The target is RimI, the bacterial ribosomal protein S18 acetylase: MTAIQLAQPRDAEAIAAFANGSFTHTFGHIYDPADLSTFLAGWNPPERVRAQIASDDHDVALVRNEAGAILGYIKMGPVDFELPAEQPTDNAVELHQLYVAEAAKGTGVAVALMEWGIAWARERASILYLTVFTENDRAQAFYRRYGFYDVGRNEFRVGNHIDEDRFFRLDL

The starting binder is a 116-residue nanobody: QLQLVESGGGLVQAGGSLRLSCTASGSTDSMGWFRQGPGKEREFVAVIRRSNGRTYYVDSVKGRFTISRDNAKNTLYLQMNSLKSEDTAVYYCAAMALGSDYFEYWGKGTRVTVSS

Co-folded model of the target and the binder:
């Protein structure tokens, strides 16, 4: 069952823990543990998540299993990164985060969240941007199936470690 | 500099009602109420979005408290019904700047005391 629910402020702690767990599971082995810990403490603290759920410019949605555990979530909002100069920022929004539990990958949860996010974006803008790690081939392939295309380089920092991301764009 | 001024706090018997108000000196995005009880950390109570009026409440007040706002007057309200002793706290008004995703502005608070 892939029923999407808007997040509530009371979900902030669970979403933060899920996000940190998902990042650590996927990327934790490539970072110094102290750098990872510092990054995670500042990345999705629960009070930040709660405020974003409450904000006019963001919406957070999630999918749960029957026991109430989060299977995945999506955070949509305004463009918060610096794009290449030729890329328009007027009439644009950003997919900030899309994370799906390992056990829920391939079950339709990511598709449901992505379709919800695209519908959200269409009501608000003509362009949807996101960033994706250069070495994350699975995520890049997933986004390309929806019509996203690469529009430039971005840097992503975890402590002293600098990773290369790509800006992806979807014309809505 | 945006300013928030709360009013409406006071002493009330359990089971009673109070209405809090908060006037902002200018336009805001989301506005909300937080509270801090004796010896406790400040906690979220309720929030209302500017654009679509969507509201959220902490579970302990759902069905008893109602948040609303009058955008023309830049005023936020909290109707508190069926008050309980655990609702005793200093209540703070908070607001997001336009285009913001965090509560940047805070009032000085108004005290609510619920007696048995």

The site centres on a target helix carrying R48 and R50 to A54, the loop from S55 to H58, and D59 on a strand. Target Q8, P9 and R10 lie alongside. Target P9 and A54 offer nonpolar surface, while its D56, D57 and D59 form an acidic patch. Numbering runs sequentially along each chain, without an antibody scheme.

All structures and binding effects here come from computation, not measurement. Each variant is compared with the reference, the best design so far.

## Variant 1: positions 47 and 51

With V to L at position 47 and S to T at position 51, would binding suffer?

Result: No, predicted binding improves greatly. Binder T51 keeps its backbone hydrogen bond to target D56 and adds another bond to it. Binder L47 rests against target A54, as valine did, while binder S30 and Y56 gain hydrogen bonds and some nearby packing is lost. Neither substitution can take sole credit, and both enter the reference.

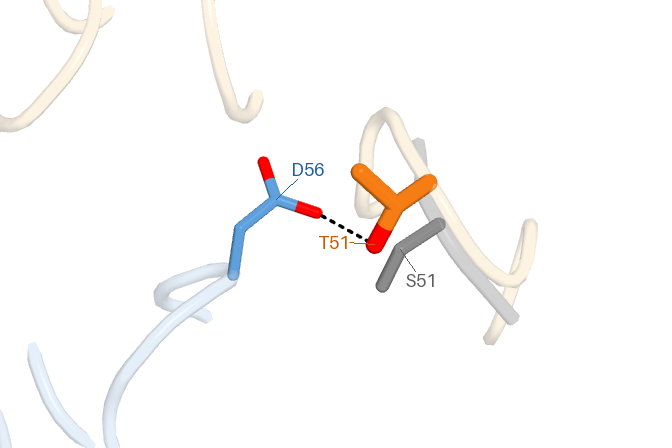
S to T at position 51 beside target D56, with the old side chain gray, the new one orange and the target blue. Here and below, any dashes link polar atoms that lie close in one sampled model; the text goes by what most predictions agree on, which may be fewer bonds.

## Variant 2: positions 29 and 56

Are D to G at position 29 and Y to H at position 56 predicted to strengthen or weaken binding?

Result: They are predicted to weaken it sharply, and no reliable binding pose emerges. In the reference, binder Y56 lies against target P9, I53 and A54 and hydrogen-bonds to the I53 backbone. The smaller histidine may be unable to do both, though position 29 changes too.

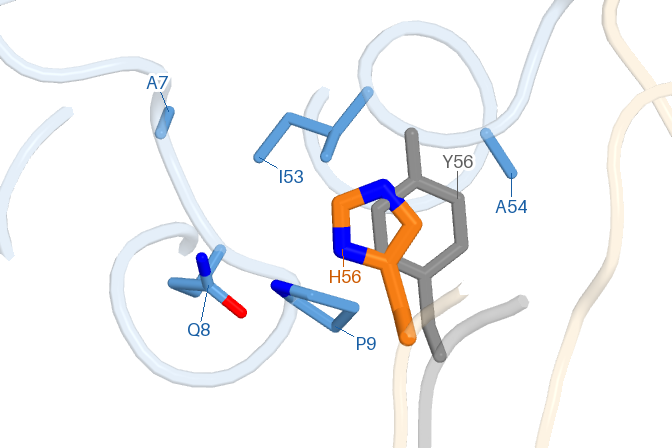
Y to H at position 56, with target P9, I53 and A54.

## Variant 3: positions 29 and 49

How do D to R at position 29 and R to H at position 49 rate: helpful, harmful or neutral?

Result: Very harmful to predicted binding, with no dependable model of the complex. Binder R49 normally hydrogen-bonds to the backbones of target I53, S55 and H58 and forms a salt bridge with target D59. Histidine is shorter and mostly uncharged, so it probably cannot sustain that network.

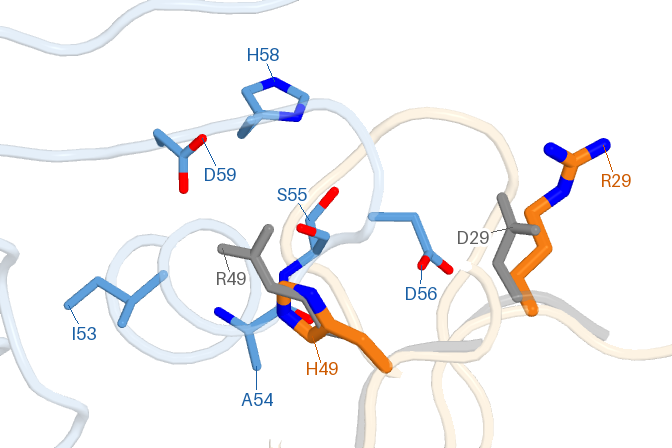
R to H at position 49 and D to R at position 29, laid onto the reference pose near target I53, D56 and D59.

## Variant 4: positions 29 and 101

Would a variant with D to Y at position 29 and D to N at position 101 outcompete the reference?

Result: No, it is expected to lose badly, and its placement is uncertain. Binder D101 pairs with target R48 and hydrogen-bonds to target Q52 in the reference. Asparagine keeps the size but drops the charge, a plausible cause that this pair does not isolate.

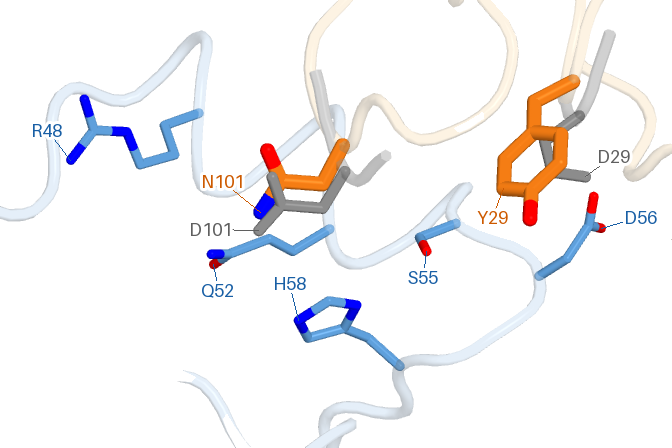
D to N at position 101 and D to Y at position 29, with target R48, Q52 and D56.

## Variant 5: positions 47 and 56

Would binding suffer from L to Y at position 47 and Y to R at position 56?

Result: Yes, predicted binding suffers severely, and the model settles on no clear pose. Binder L47 and Y56 both cover target A54 in the reference. Tyrosine may crowd that spot, while arginine would replace an aromatic ring with a charge beside nonpolar surface.

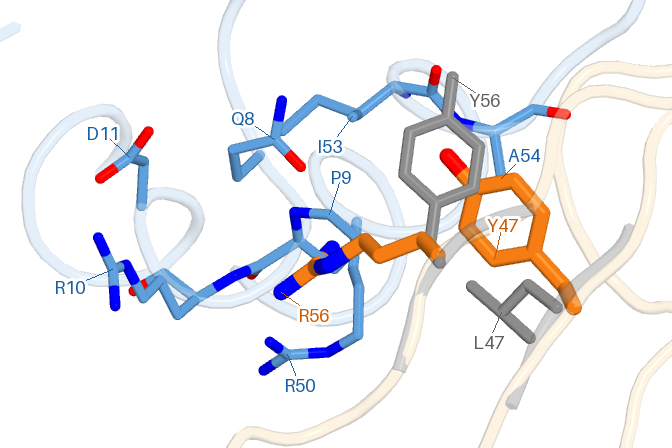
Y to R at position 56 and L to Y at position 47, laid onto the reference pose near target P9, I53 and A54.

## Variant 6: positions 49 and 101

Should R to M at position 49 and D to F at position 101 strengthen or weaken binding?

Result: The prediction is much weaker binding, without a trustworthy pose. Binder R49 and D101 both make salt bridges and hydrogen bonds in the reference. Nonpolar side chains cannot reproduce these, so either loss could be responsible.

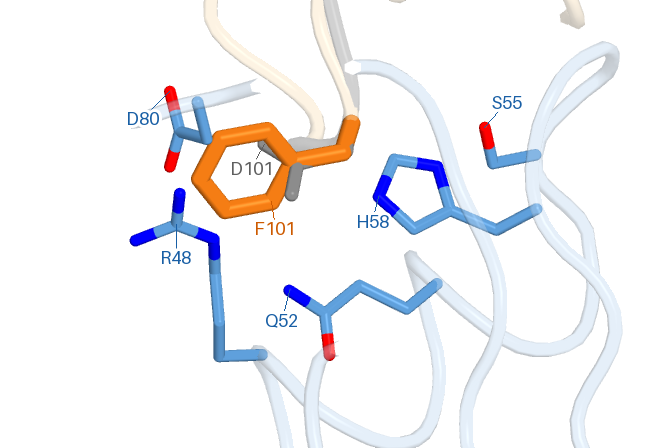
D to F at position 101, laid onto the reference pose near target R48, Q52 and H58.

## Variant 7: positions 29 and 104

Are D to Y at position 29 and E to Q at position 104 helpful, harmful or neutral?

Result: Neutral for predicted binding, so the reference stays. Binder Y29 touches target D56 without aspartate's like charge, and binder position 104 has no stable contact before or after. New hydrogen bonds elsewhere bring no clear benefit. Tolerance of Y29 here points to position 101 as the likelier problem in variant 4.

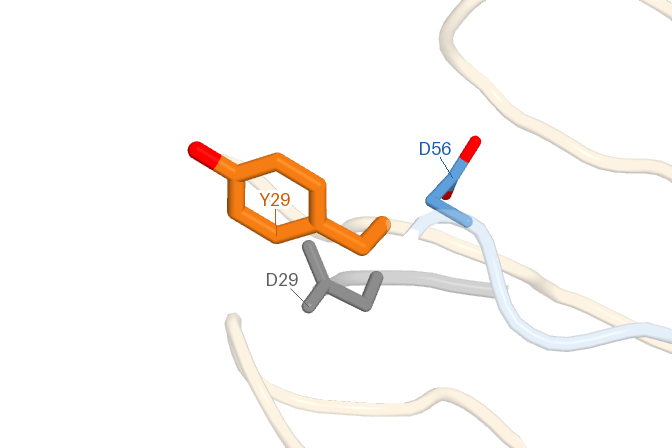
D to Y at position 29, with target D56.

## Variant 8: position 100

Would S to G at position 100 let the binder outcompete the reference?

Result: Yes, it is predicted to, and G100 is carried forward. Both serine and glycine only graze target S55, so contacts do not explain the gain. Glycine's backbone freedom may let the binder loop settle more comfortably.

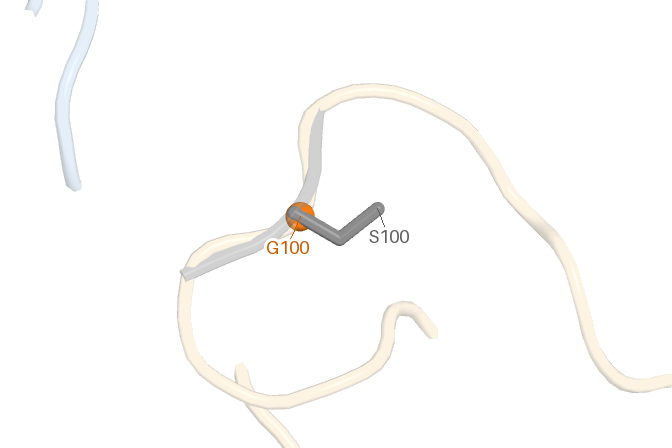
S to G at position 100, with no target residue close enough to draw.

## Variant 9: position 47

If L to W at position 47 is introduced, does binding suffer?

Result: Yes, modelled binding falls steeply. Binder L47 now contacts target P9 and A54, and tryptophan extends that to target R50 and A51. Meanwhile, binder F103 loses its contact with target A51. The large ring may disturb the surrounding fit even as it touches more residues.

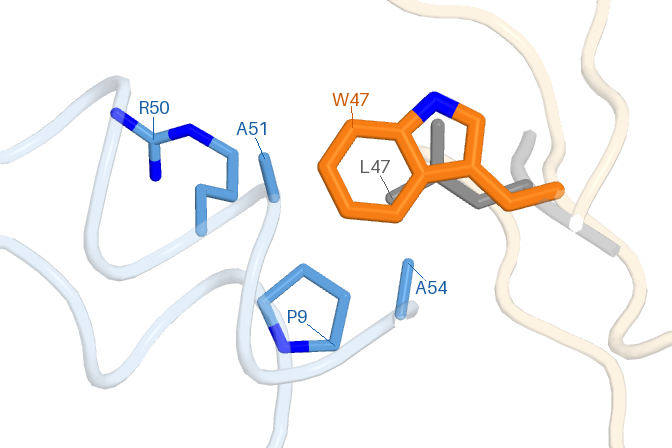
L to W at position 47, with target P9, R50, A51 and A54.

## Variant 10: position 51

Is T to H at position 51 predicted to strengthen or weaken binding?

Result: Neither; predicted binding stays about the same, and threonine remains. Binder H51 keeps the backbone hydrogen bond to target D56 and trades the side-chain bond for packing, apparently an even exchange.

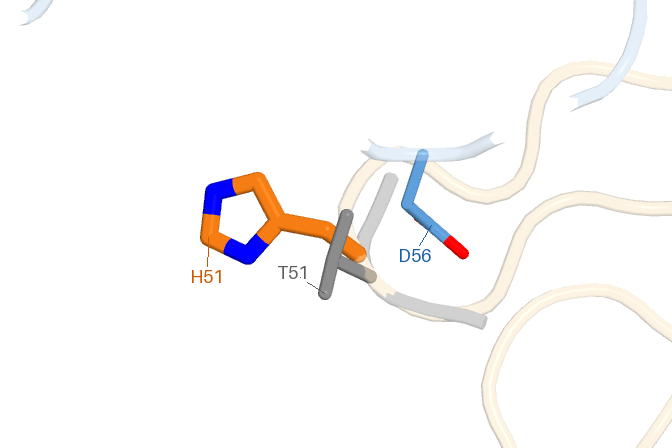
T to H at position 51, with target D56.

## Variant 11: positions 30 and 49

Do S to Y at position 30 and R to V at position 49 help, hurt or make no difference?

Result: They hurt predicted binding badly, leaving the pose unresolved. Valine cannot replace the polar network of binder R49. Binder S30 hydrogen-bonds to target A54 and D56 in the reference, at close quarters where tyrosine may not fit.

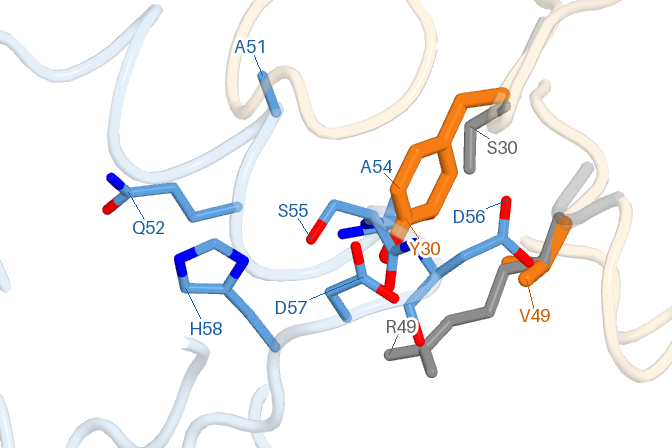
R to V at position 49 and S to Y at position 30, laid onto the reference pose near target A54, S55 and D56.

## Variant 12: position 30

Would the variant with S to D at position 30 outcompete the reference?

Result: No, it is predicted to lose by a wide margin. The binder adopts a different pose, with its D30 merely brushing target R48 and serine's bonds to target A54 and D56 gone. Aspartate cannot donate serine's hydroxyl hydrogen bond, and the acidic target loop probably repels it.

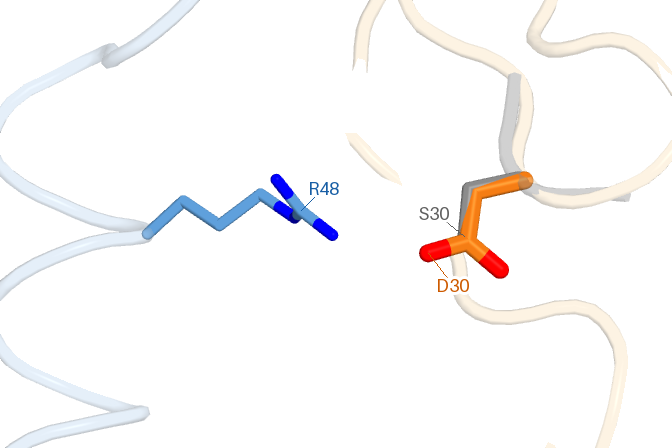
S to D at position 30 near target R48, with the old binder laid onto the new pose.

## Variant 13: positions 47 and 102

Would binding suffer with L to S at position 47 and Y to I at position 102?

Result: Yes, computed binding declines. Binder S47 loses leucine's contact with target P9 and scarcely reaches A54. Binder I102 only skims target R48 and A51, whereas tyrosine leans on that arginine. Thinner packing at either position could explain the decline.

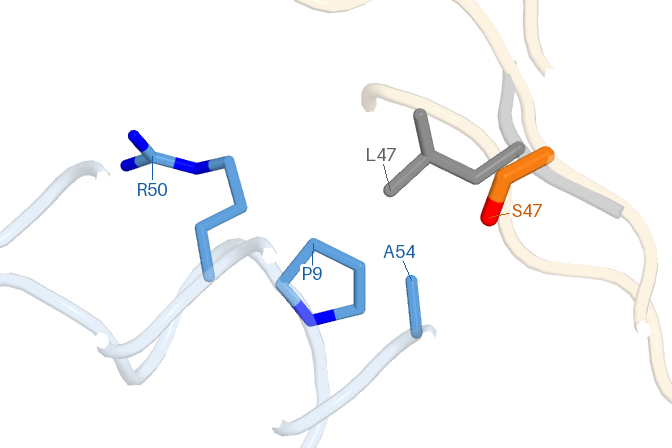
L to S at position 47, with target P9, R50 and A54.

## Variant 14: positions 51 and 102

Should T to R at position 51 and Y to W at position 102 strengthen or weaken binding?

Result: Neither; predicted binding holds steady, and the reference stands. Binder R51 keeps the backbone bond to target D56 and adds a salt bridge with target D57. Binder W102 retains contact with target R48 and reaches E47. The added contacts bring no evident net gain.

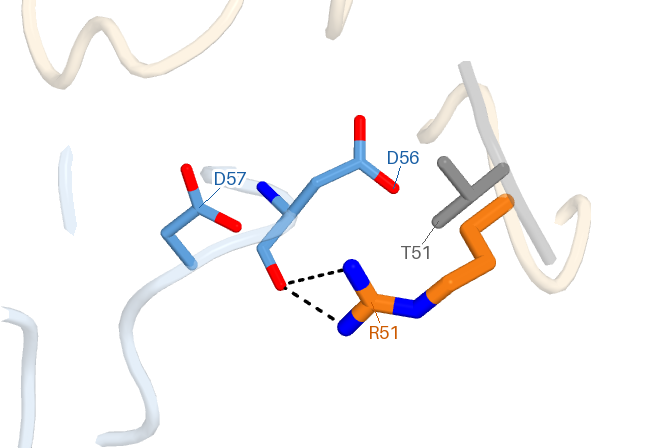
T to R at position 51, with target D56 and D57.

## Variant 15: position 100

How does G to P at position 100 rate: helpful, harmful or neutral?

Result: Very harmful in the prediction, with no convincing complex. Binder G100 hardly meets target S55, so lost contact is an unlikely cause. Proline restricts the backbone, and the ranking of glycine over serine over proline suggests this loop needs conformational freedom.

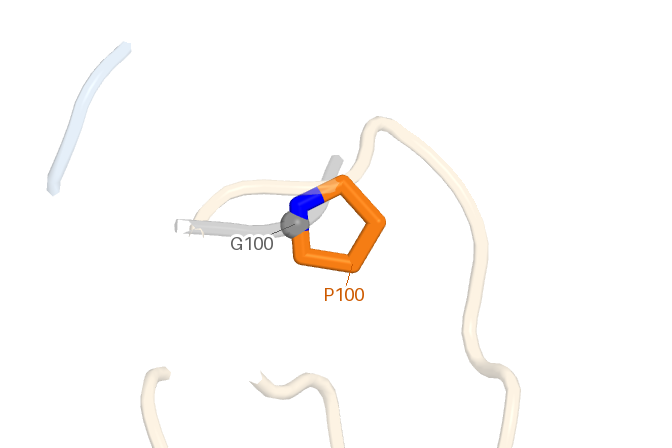
G to P at position 100, with no target residue near enough to show.

## Variant 16: positions 29 and 50

Would a variant with D to G at position 29 and R to K at position 50 outcompete the reference?

Result: Yes, it is expected to, and both substitutions are kept. Binder G29 makes little contact but removes a negative charge near target D56 and D57. Binder K50 preserves the backbone bond to target D56, although binder S30 loses its own. Reduced repulsion may contribute, but variant 7 also removes that charge without a gain, so glycine itself or lysine may matter.

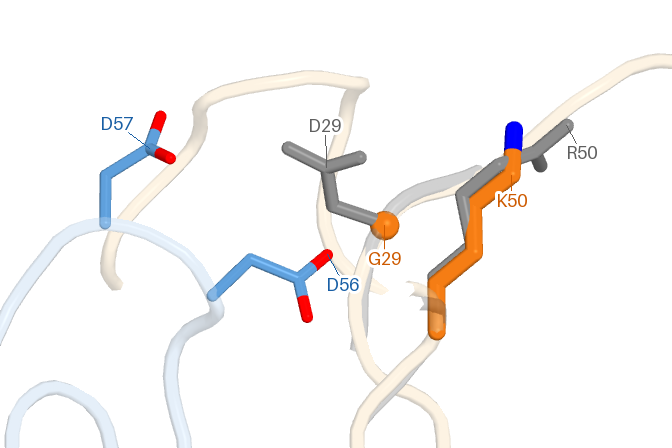
D to G at position 29 and R to K at position 50, with target D56 and D57.

## Variant 17: positions 50 and 54

With K to F at position 50 and R to Q at position 54, would binding suffer?

Result: Yes, predicted binding weakens. Binder F50 still makes the backbone bond to target D56, but binder Q54 loses arginine's salt bridge with target D59. That loss is a likely cause, although both substitutions remove positive charge near the acidic patch.

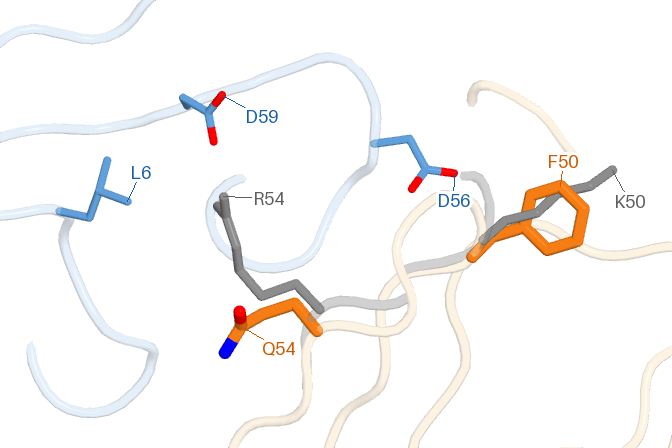
K to F at position 50 and R to Q at position 54, with target L6, D56 and D59.

## Variant 18: positions 30 and 99

Are S to K at position 30 and G to E at position 99 predicted to strengthen or weaken binding?

Result: They are predicted to weaken it greatly, and the binder cannot be placed reliably. Lysine may be too long to replace binder S30 against the target A54 backbone. Glutamate adds negative charge where binder G99 brushes target D57, so either could be responsible.

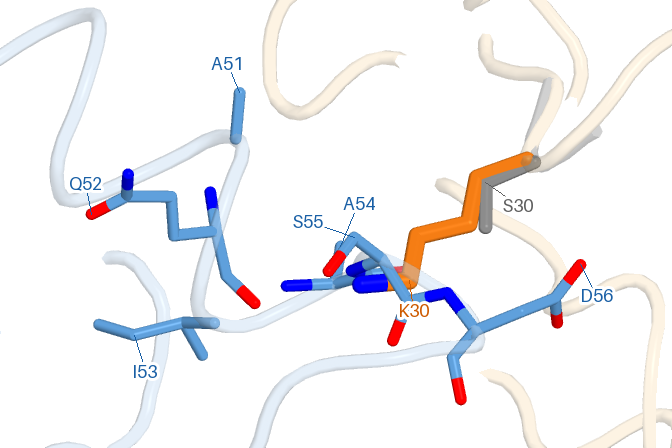
S to K at position 30, laid onto the reference pose near target A54, S55 and D56.

## What the predictions favor

The best design is variant 16: QLQLVESGGGLVQAGGSLRLSCTASGSTGSMGWFRQGPGKEREFVALIRKTNGRTYYVDSVKGRFTISRDNAKNTLYLQMNSLKSEDTAVYYCAAMALGGDYFEYWGKGTRVTVSS

It carries G29, L47, K50, T51 and G100, ranks far above the start in predicted binding, and has a confidently modelled interface.

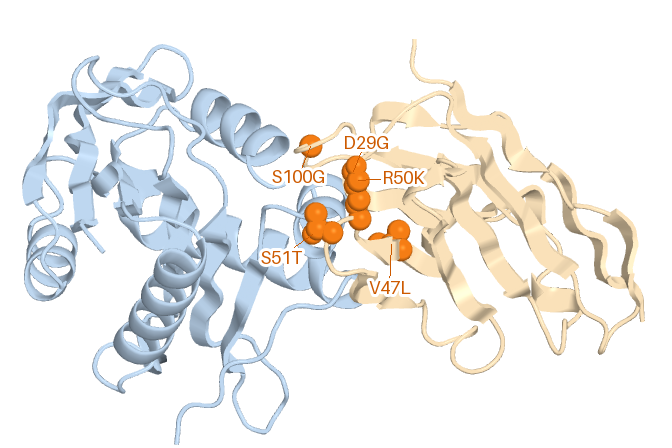
The final complex, with the target pale blue, the binder pale orange and side chains that differ from the start as orange spheres.

Against RimI's acidic patch, the predictions favor arginines at binder positions 49 and 54. Both pair with target D59, and binder R49 also hydrogen-bonds to the target backbone. A small hydrogen-bond donor, serine, suits binder position 30. Binder positions 50 and 51 hold target D56 through their backbones, which may explain why 51 accepts threonine, histidine or arginine.

Over target P9 and A54, the preference is for a medium nonpolar side chain at binder position 47 and, apparently, tyrosine at 56. Near target Q52 and R48, the models favor aspartate at binder position 101 and an aromatic ring at 102, preceded by glycine at 100. Several of these preferences rest on paired substitutions and remain inferences.

The clearest things to avoid in the binder are aspartate at 30, tryptophan at 47 and proline at 100, each of which sharply weakens predicted binding by itself. Every variant that replaces binder R49, Y56 or D101 also fares far worse, so the predictions favor leaving those in place.